The target was the mammalian ubiquitin-conjugating enzyme E2 G2. The site covered an exposed face of its beta sheet, together with neighbouring loops and parts of the helices at either end of the chain.

Target sequence: MAGTALKRLMAEYKQLTLNPPEGIVAGPMNEENFFEWEALIMGPEDTCFEFGVFPAILSFPLDYPLSPPKMRFTCEMFHPNIYPDGRVCISILHAPGDDPMGYESSAERWSPVQSVEKILLSVVSMLAEPNDESGANVDASKMWRDDREQFYKIAKQIVQKSLGL

Starting nanobody: EVQLVESGGGLVQPGRSLTLSCAASGFTSRLNPMGWYRQAPGKQRELVALINKGRTDYADSVKGRFTISRDNAKNSIYLQMNSLRPEDTALYYCAKYVILRVGGRFIPTTYWGQGTQVTVSS

All structures and effects on binding described here were computed, and none was measured.

In the starting model, the binder's CDR3 lay across the sheet, near target Val25, Ala26, Glu38 and Leu40, while CDR2 met target Phe51 and the acidic loop beside it. Each round mutated the baseline, meaning the best design so far, and was compared with it.

Round 1 combined Arg101Tyr + Arg105Tyr in CDR3, and predicted affinity fell. Binder Arg101 had hydrogen-bonded to target Tyr13, while Arg105 had rested against target Met29 and formed a salt bridge with Glu38. Tyrosine cannot supply that charge, but the variant could not be placed reliably, and the two mutations' effects could not be separated.

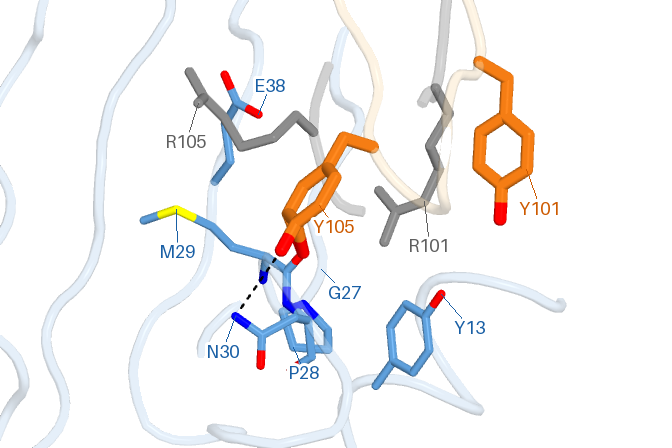
Arg101Tyr + Arg105Tyr near target Tyr13, Met29 and Glu38, with old side chains gray, new ones orange and target residues blue. Only one of the repeated predictions is pictured each time, with dashes for its possible hydrogen bonds; the text goes by what most predictions agree on, which may be fewer bonds.

Round 2 tried Arg101Asn, which left predicted binding about the same. The hydrogen bond to target Tyr13 disappeared and binder Phe106 lost contact with target Leu40, while binder Arg30 gained contact with target Pro20. That hydrogen bond therefore seemed dispensable. The baseline was kept.

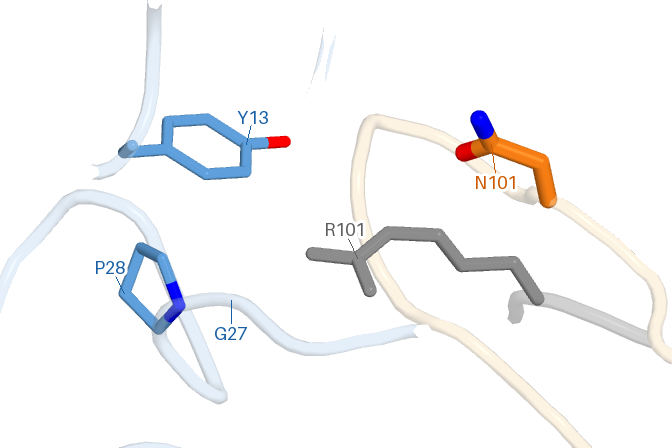
Arg101Asn beside target Tyr13, Gly27 and Pro28.

In round 3, Arg105Thr came out behind in the prediction. Threonine is short and neutral, so it probably could neither lie along target Met29 nor pair with Glu38 as arginine had. The model gave no dependable structure to confirm this.

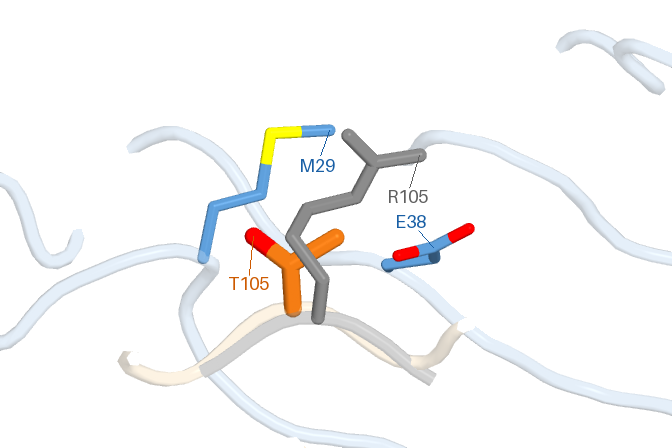
Arg105Thr with target Met29 and Glu38.

Phe106Arg, in round 4, was predicted to diminish binding. This CDR3 phenylalanine had covered target Val25, Ala26 and Leu40 and made a backbone hydrogen bond to Glu38. The variant's placement was uncertain, but a charged group is likely a poor match for that nonpolar patch.

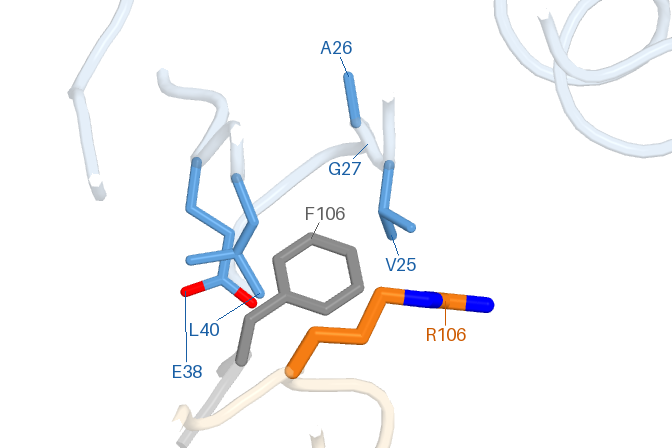
Phe106Arg with target Val25, Ala26, Glu38 and Leu40.

Round 5 introduced Arg105Asn, and the predicted effect was negative. No clear binding mode emerged. Asparagine can form hydrogen bonds, so the result suggested that polarity alone could not replace arginine's reach and charge opposite target Glu38.

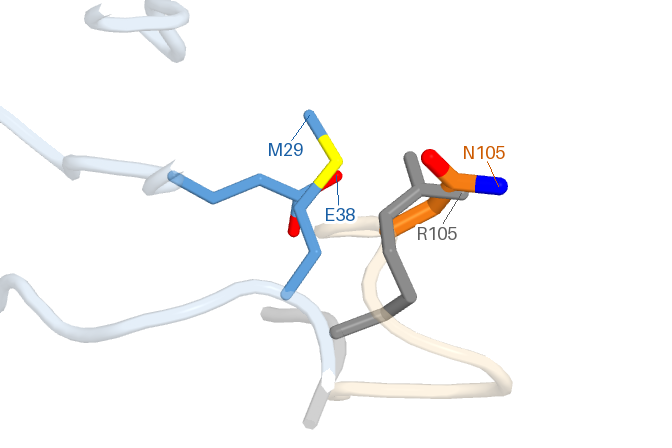
Arg105Asn next to target Met29 and Glu38.

With Arg55Lys in round 6, predicted affinity was lower. In CDR2, Arg55 had lain against target Glu45, Asp46 and Glu50, forming salt bridges with the latter two. Lysine kept the charge, yet the complex became uncertain. Arginine's broad guanidinium group may be better able to engage both carboxylates at once.

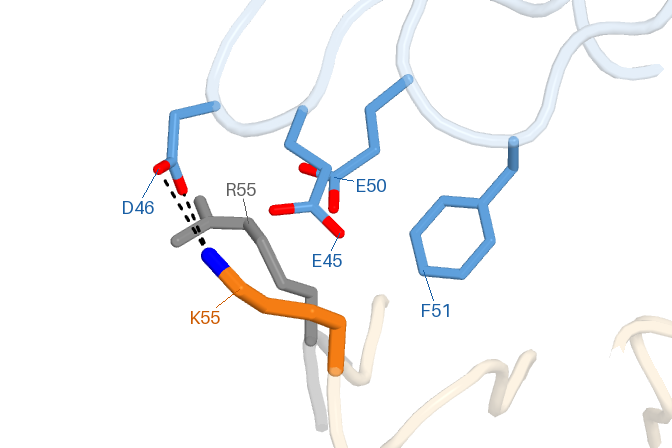
Arg55Lys among target Glu45, Asp46, Glu50 and Phe51.

Round 7 tested Phe106Gln, and predicted affinity fell. The model could not settle on a bound arrangement. Since glutamine is neutral, losing the ring over target Val25, Ala26 and Leu40 offered a common explanation for this result and that of Phe106Arg.

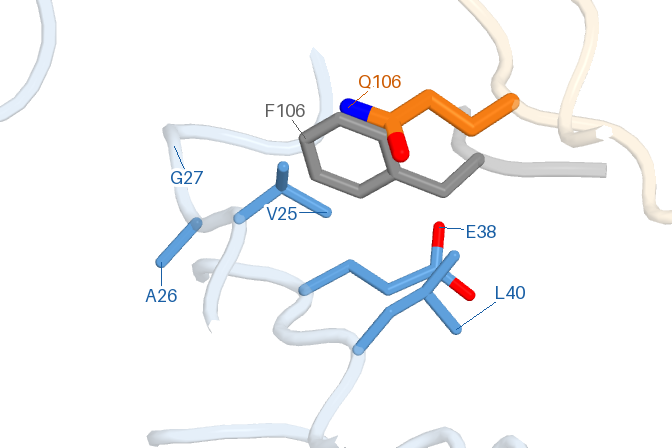
Phe106Gln, laid onto the earlier design's pose, near target Val25, Ala26 and Leu40.

Leu50Trp followed in round 8 and came out behind in the prediction. This CDR2 leucine had sat against target Phe51. The much larger indole may have crowded that spot, although the variant was not placed well enough to show a clash.

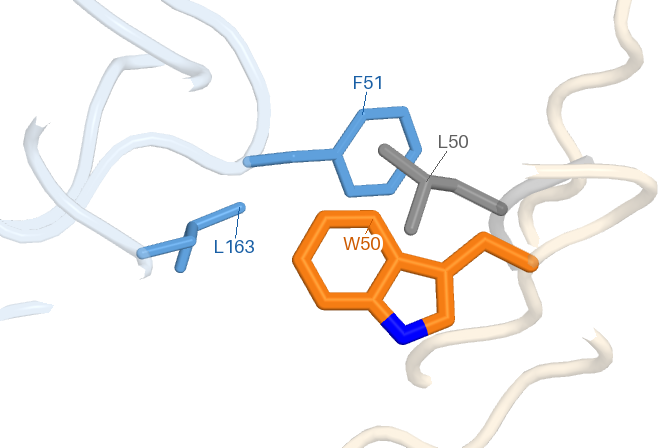
Leu50Trp with target Phe51 and Leu163.

Round 9 paired Arg55Lys + Gly104Lys, with a negative predicted effect. It again replaced the arginine that bridged target Asp46 and Glu50, and it added a long side chain where CDR3 had only grazed target Pro28 and Met29. No trustworthy structure resulted, and because Arg55Lys had been unfavorable alone, the role of Gly104Lys remained unknown.

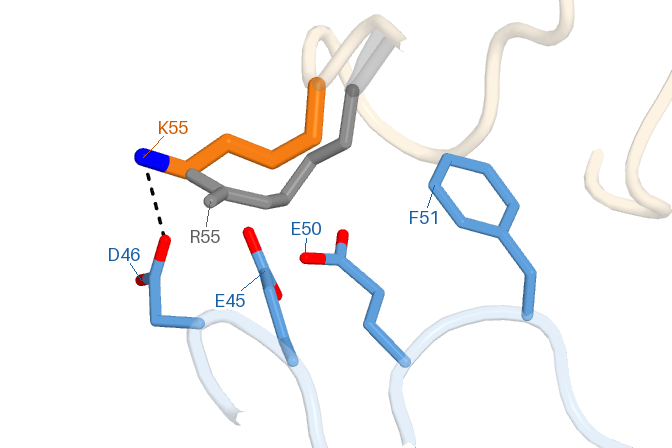
Arg55Lys near target Glu45, Asp46 and Glu50.

In round 10, Arg105Trp was predicted to diminish binding. Tryptophan could in principle lie against target Met29, but it offers no positive charge to Glu38. The binding mode was unresolved, and bulk appeared to be no substitute for the salt bridge.

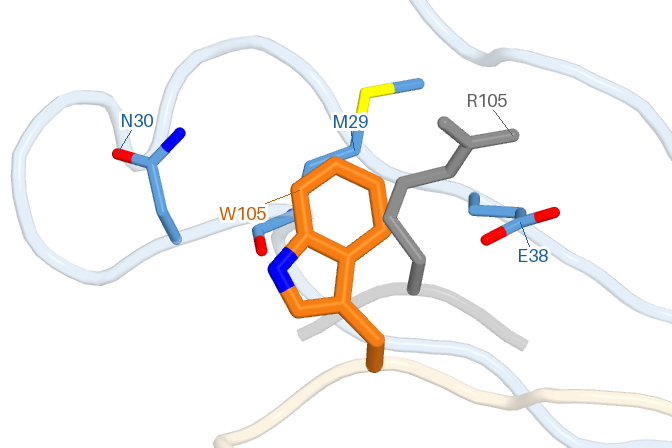
Arg105Trp beside target Met29, Asn30 and Glu38.

Predicted affinity was lower for Thr56Trp + Arg105Tyr in round 11. Thr56, in CDR2, had only brushed target Phe51, and the variant's contacts could not be assigned. Losing the charge opposite target Glu38 would fit every other substitution at binder position 105, though Thr56Trp may also have contributed. The starting design was still the baseline.

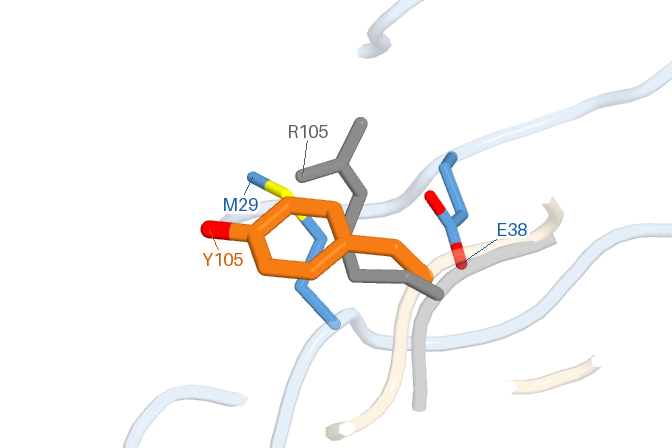
Arg105Tyr with target Met29 and Glu38.

Round 12 brought Tyr97His + Phe106Trp, both in CDR3, and predicted affinity rose. His97 kept the tyrosine's contact with target Leu163. Trp106 retained target Val25, Leu40 and the backbone hydrogen bond to Glu38, while its packing shifted from Ala26 to Glu38. A broader ring may cover the sheet better, but neither mutation was tested alone. Both entered the baseline.

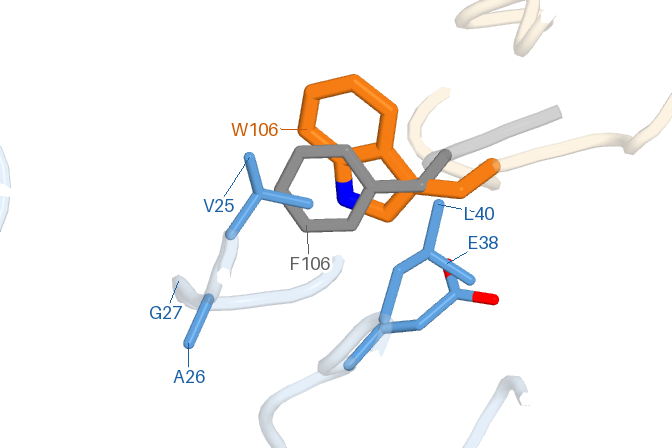
Phe106Trp with target Val25, Ala26, Glu38 and Leu40.

Pro108Phe, in round 13, was predicted to boost binding greatly. The CDR3 proline had scarcely reached target Val53 and Ser162, whereas phenylalanine packed against Val53 and Leu163. The ring probably filled underused hydrophobic space between the sheet and the C-terminal helix, outweighing the lost contact between binder Arg105 and target Met29. The mutation was carried forward.

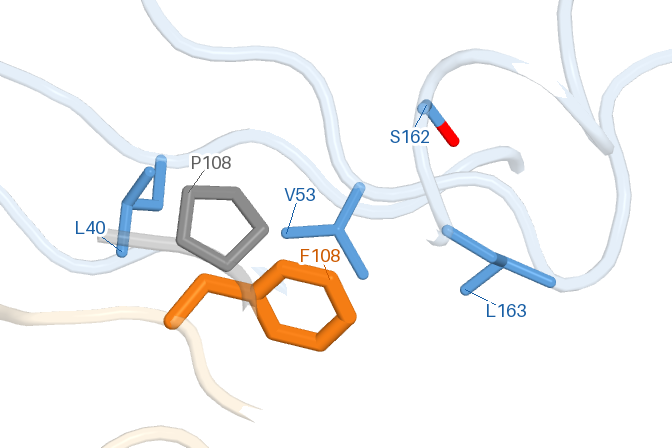
Pro108Phe among target Leu40, Val53, Ser162 and Leu163.

Round 14 tried Val102Ile + Trp106Phe, which came out behind in the prediction. Neither residue at CDR3 position 102 made steady contact with the target. Phe106 kept the tryptophan's contacts with target Val25 and Ala26 and added packing against Glu38 and Leu40, while binder Arg105 regained target Met29. These contacts did not explain the decline. A preference for tryptophan was plausible, but Val102Ile could have affected the loop.

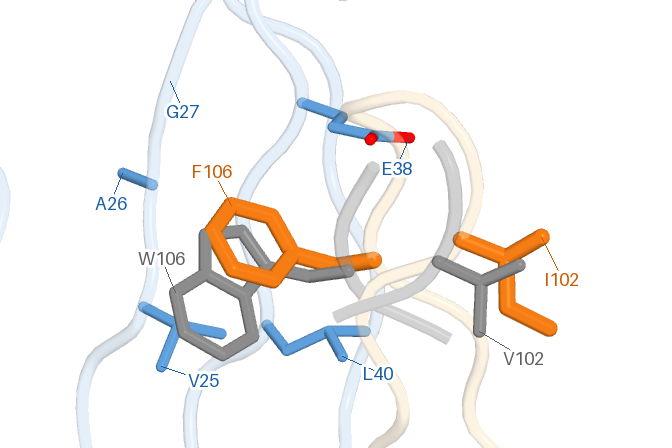
Val102Ile + Trp106Phe with target Val25, Ala26, Glu38 and Leu40.

With Ile99Phe in round 15, predicted affinity fell sharply. The CDR3 isoleucine had rested on target Leu40, and phenylalanine reached Met42 and Val53 as well, so the extra contacts did not account for the result. Perhaps the rigid ring crowded binder Phe108, which already lay against target Val53.

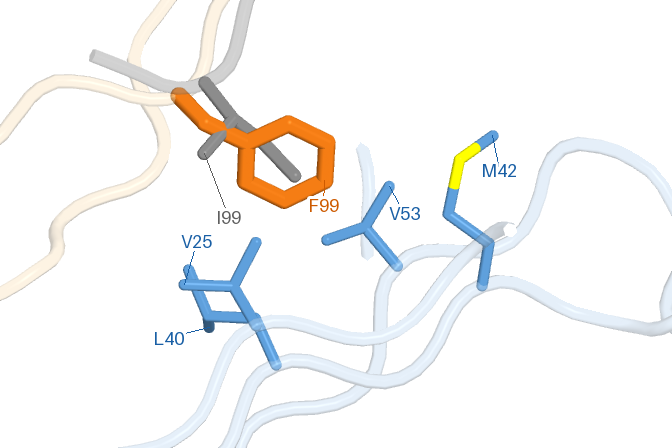
Ile99Phe near target Val25, Leu40, Met42 and Val53.

Round 16 introduced Pro33Leu in CDR1, and the predicted effect was positive. Proline had made no lasting contact, while leucine reached target Phe51 and Leu163, probably extending the hydrophobic interface. Binder Leu50 also gained target Leu163, binder Arg55 shifted its packing from target Asp46 to Phe51, and binder Arg105 hydrogen-bonded to the backbone of target Met29. Binder Trp106 lost its backbone hydrogen bond to target Glu38. This variant became the baseline.

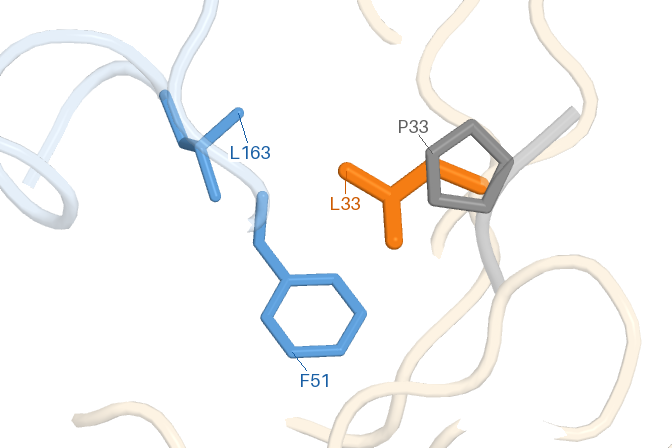
Pro33Leu beside target Phe51 and Leu163.

Arg30Ile, in round 17, left predicted affinity essentially unchanged. The CDR1 arginine had leaned on target Pro20, whereas isoleucine only skimmed Val25, and binder Arg105 lost its hydrogen bond to target Met29. Neither lost contact seemed to matter much. The mutation was not adopted.

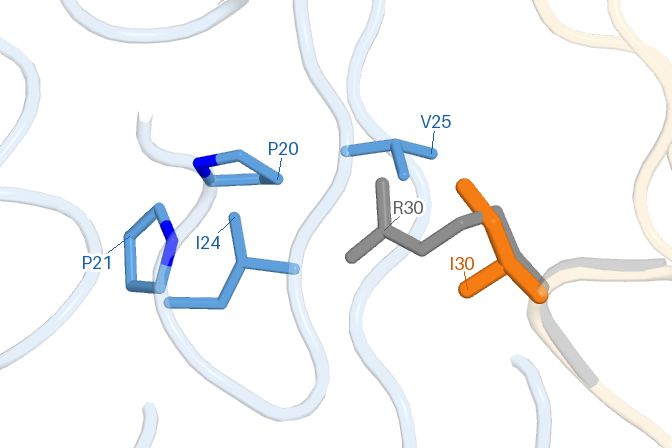
Arg30Ile with target Pro20, Pro21, Ile24 and Val25.

Round 18 tested Ile99Lys, and predicted affinity was far lower. Isoleucine had been seated on target Leu40 and Met42, but lysine met Val25 instead. Binder Arg30 also lost target Pro20, binder Leu33 lost target Leu163, and the hydrogen bond from binder Arg105 to target Met29 disappeared. Placing a charge in this nonpolar area was probably costly and may have unsettled the surrounding loops.

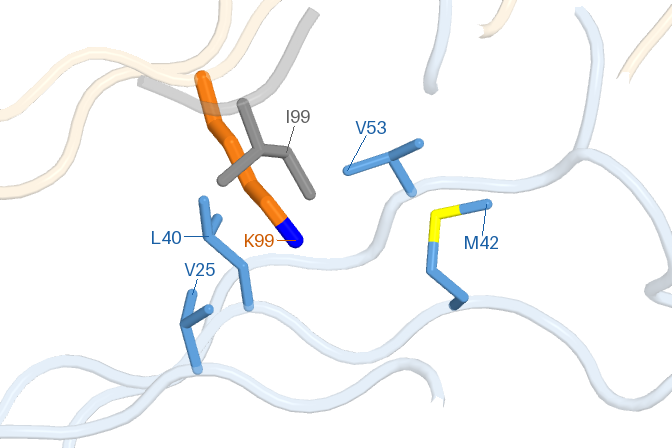
Ile99Lys near target Val25, Leu40, Met42 and Val53.

The best design was the baseline from round 16, carrying Pro33Leu + Tyr97His + Phe106Trp + Pro108Phe. Its predicted affinity was far higher than that of the starting nanobody, and its interface was modelled with confidence.

Final sequence: EVQLVESGGGLVQPGRSLTLSCAASGFTSRLNLMGWYRQAPGKQRELVALINKGRTDYADSVKGRFTISRDNAKNSIYLQMNSLRPEDTALYYCAKHVILRVGGRWIFTTYWGQGTQVTVSS

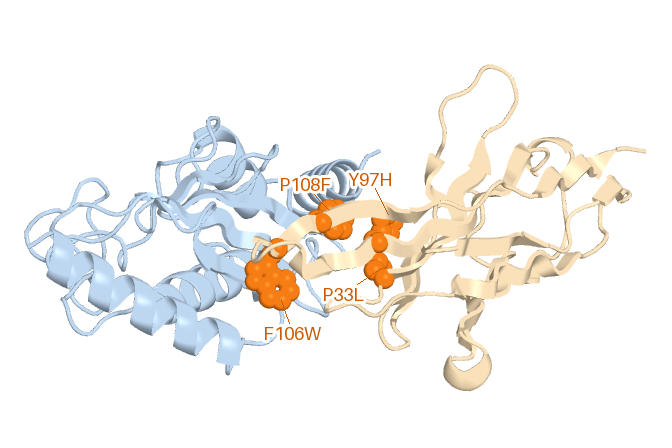
The whole final complex, with the target pale blue, the binder pale orange and the side chains that differ from the start as orange spheres.

Overall, the predictions favored a closely fitted hydrophobic centre flanked by arginines. At the centre, they preferred phenylalanine at binder position 108, against target Leu40, Val53 and Leu163, and leucines at binder positions 33 and 50, against target Phe51 and Leu163. Isoleucine suited binder position 99, over target Leu40 and Met42. Binder position 106 called for an aromatic ring over target Val25 and Ala26, possibly best supplied by tryptophan, although its benefit was never separated from that of His97. Both gains traceable to a single mutation replaced a proline that made little or no contact with a larger nonpolar side chain reaching target Leu163.

At the edges, the predictions favored keeping binder Arg55 opposite target Asp46 and Glu50, and binder Arg105 opposite target Glu38, whereas binder positions 30 and 101 each tolerated a replacement. They argued against lysine at binder position 55, neutral residues at 105, polar or charged replacements for the ring at 106, a charge at 99, and bulky aromatics at 50 or 99, where aliphatic side chains already fitted.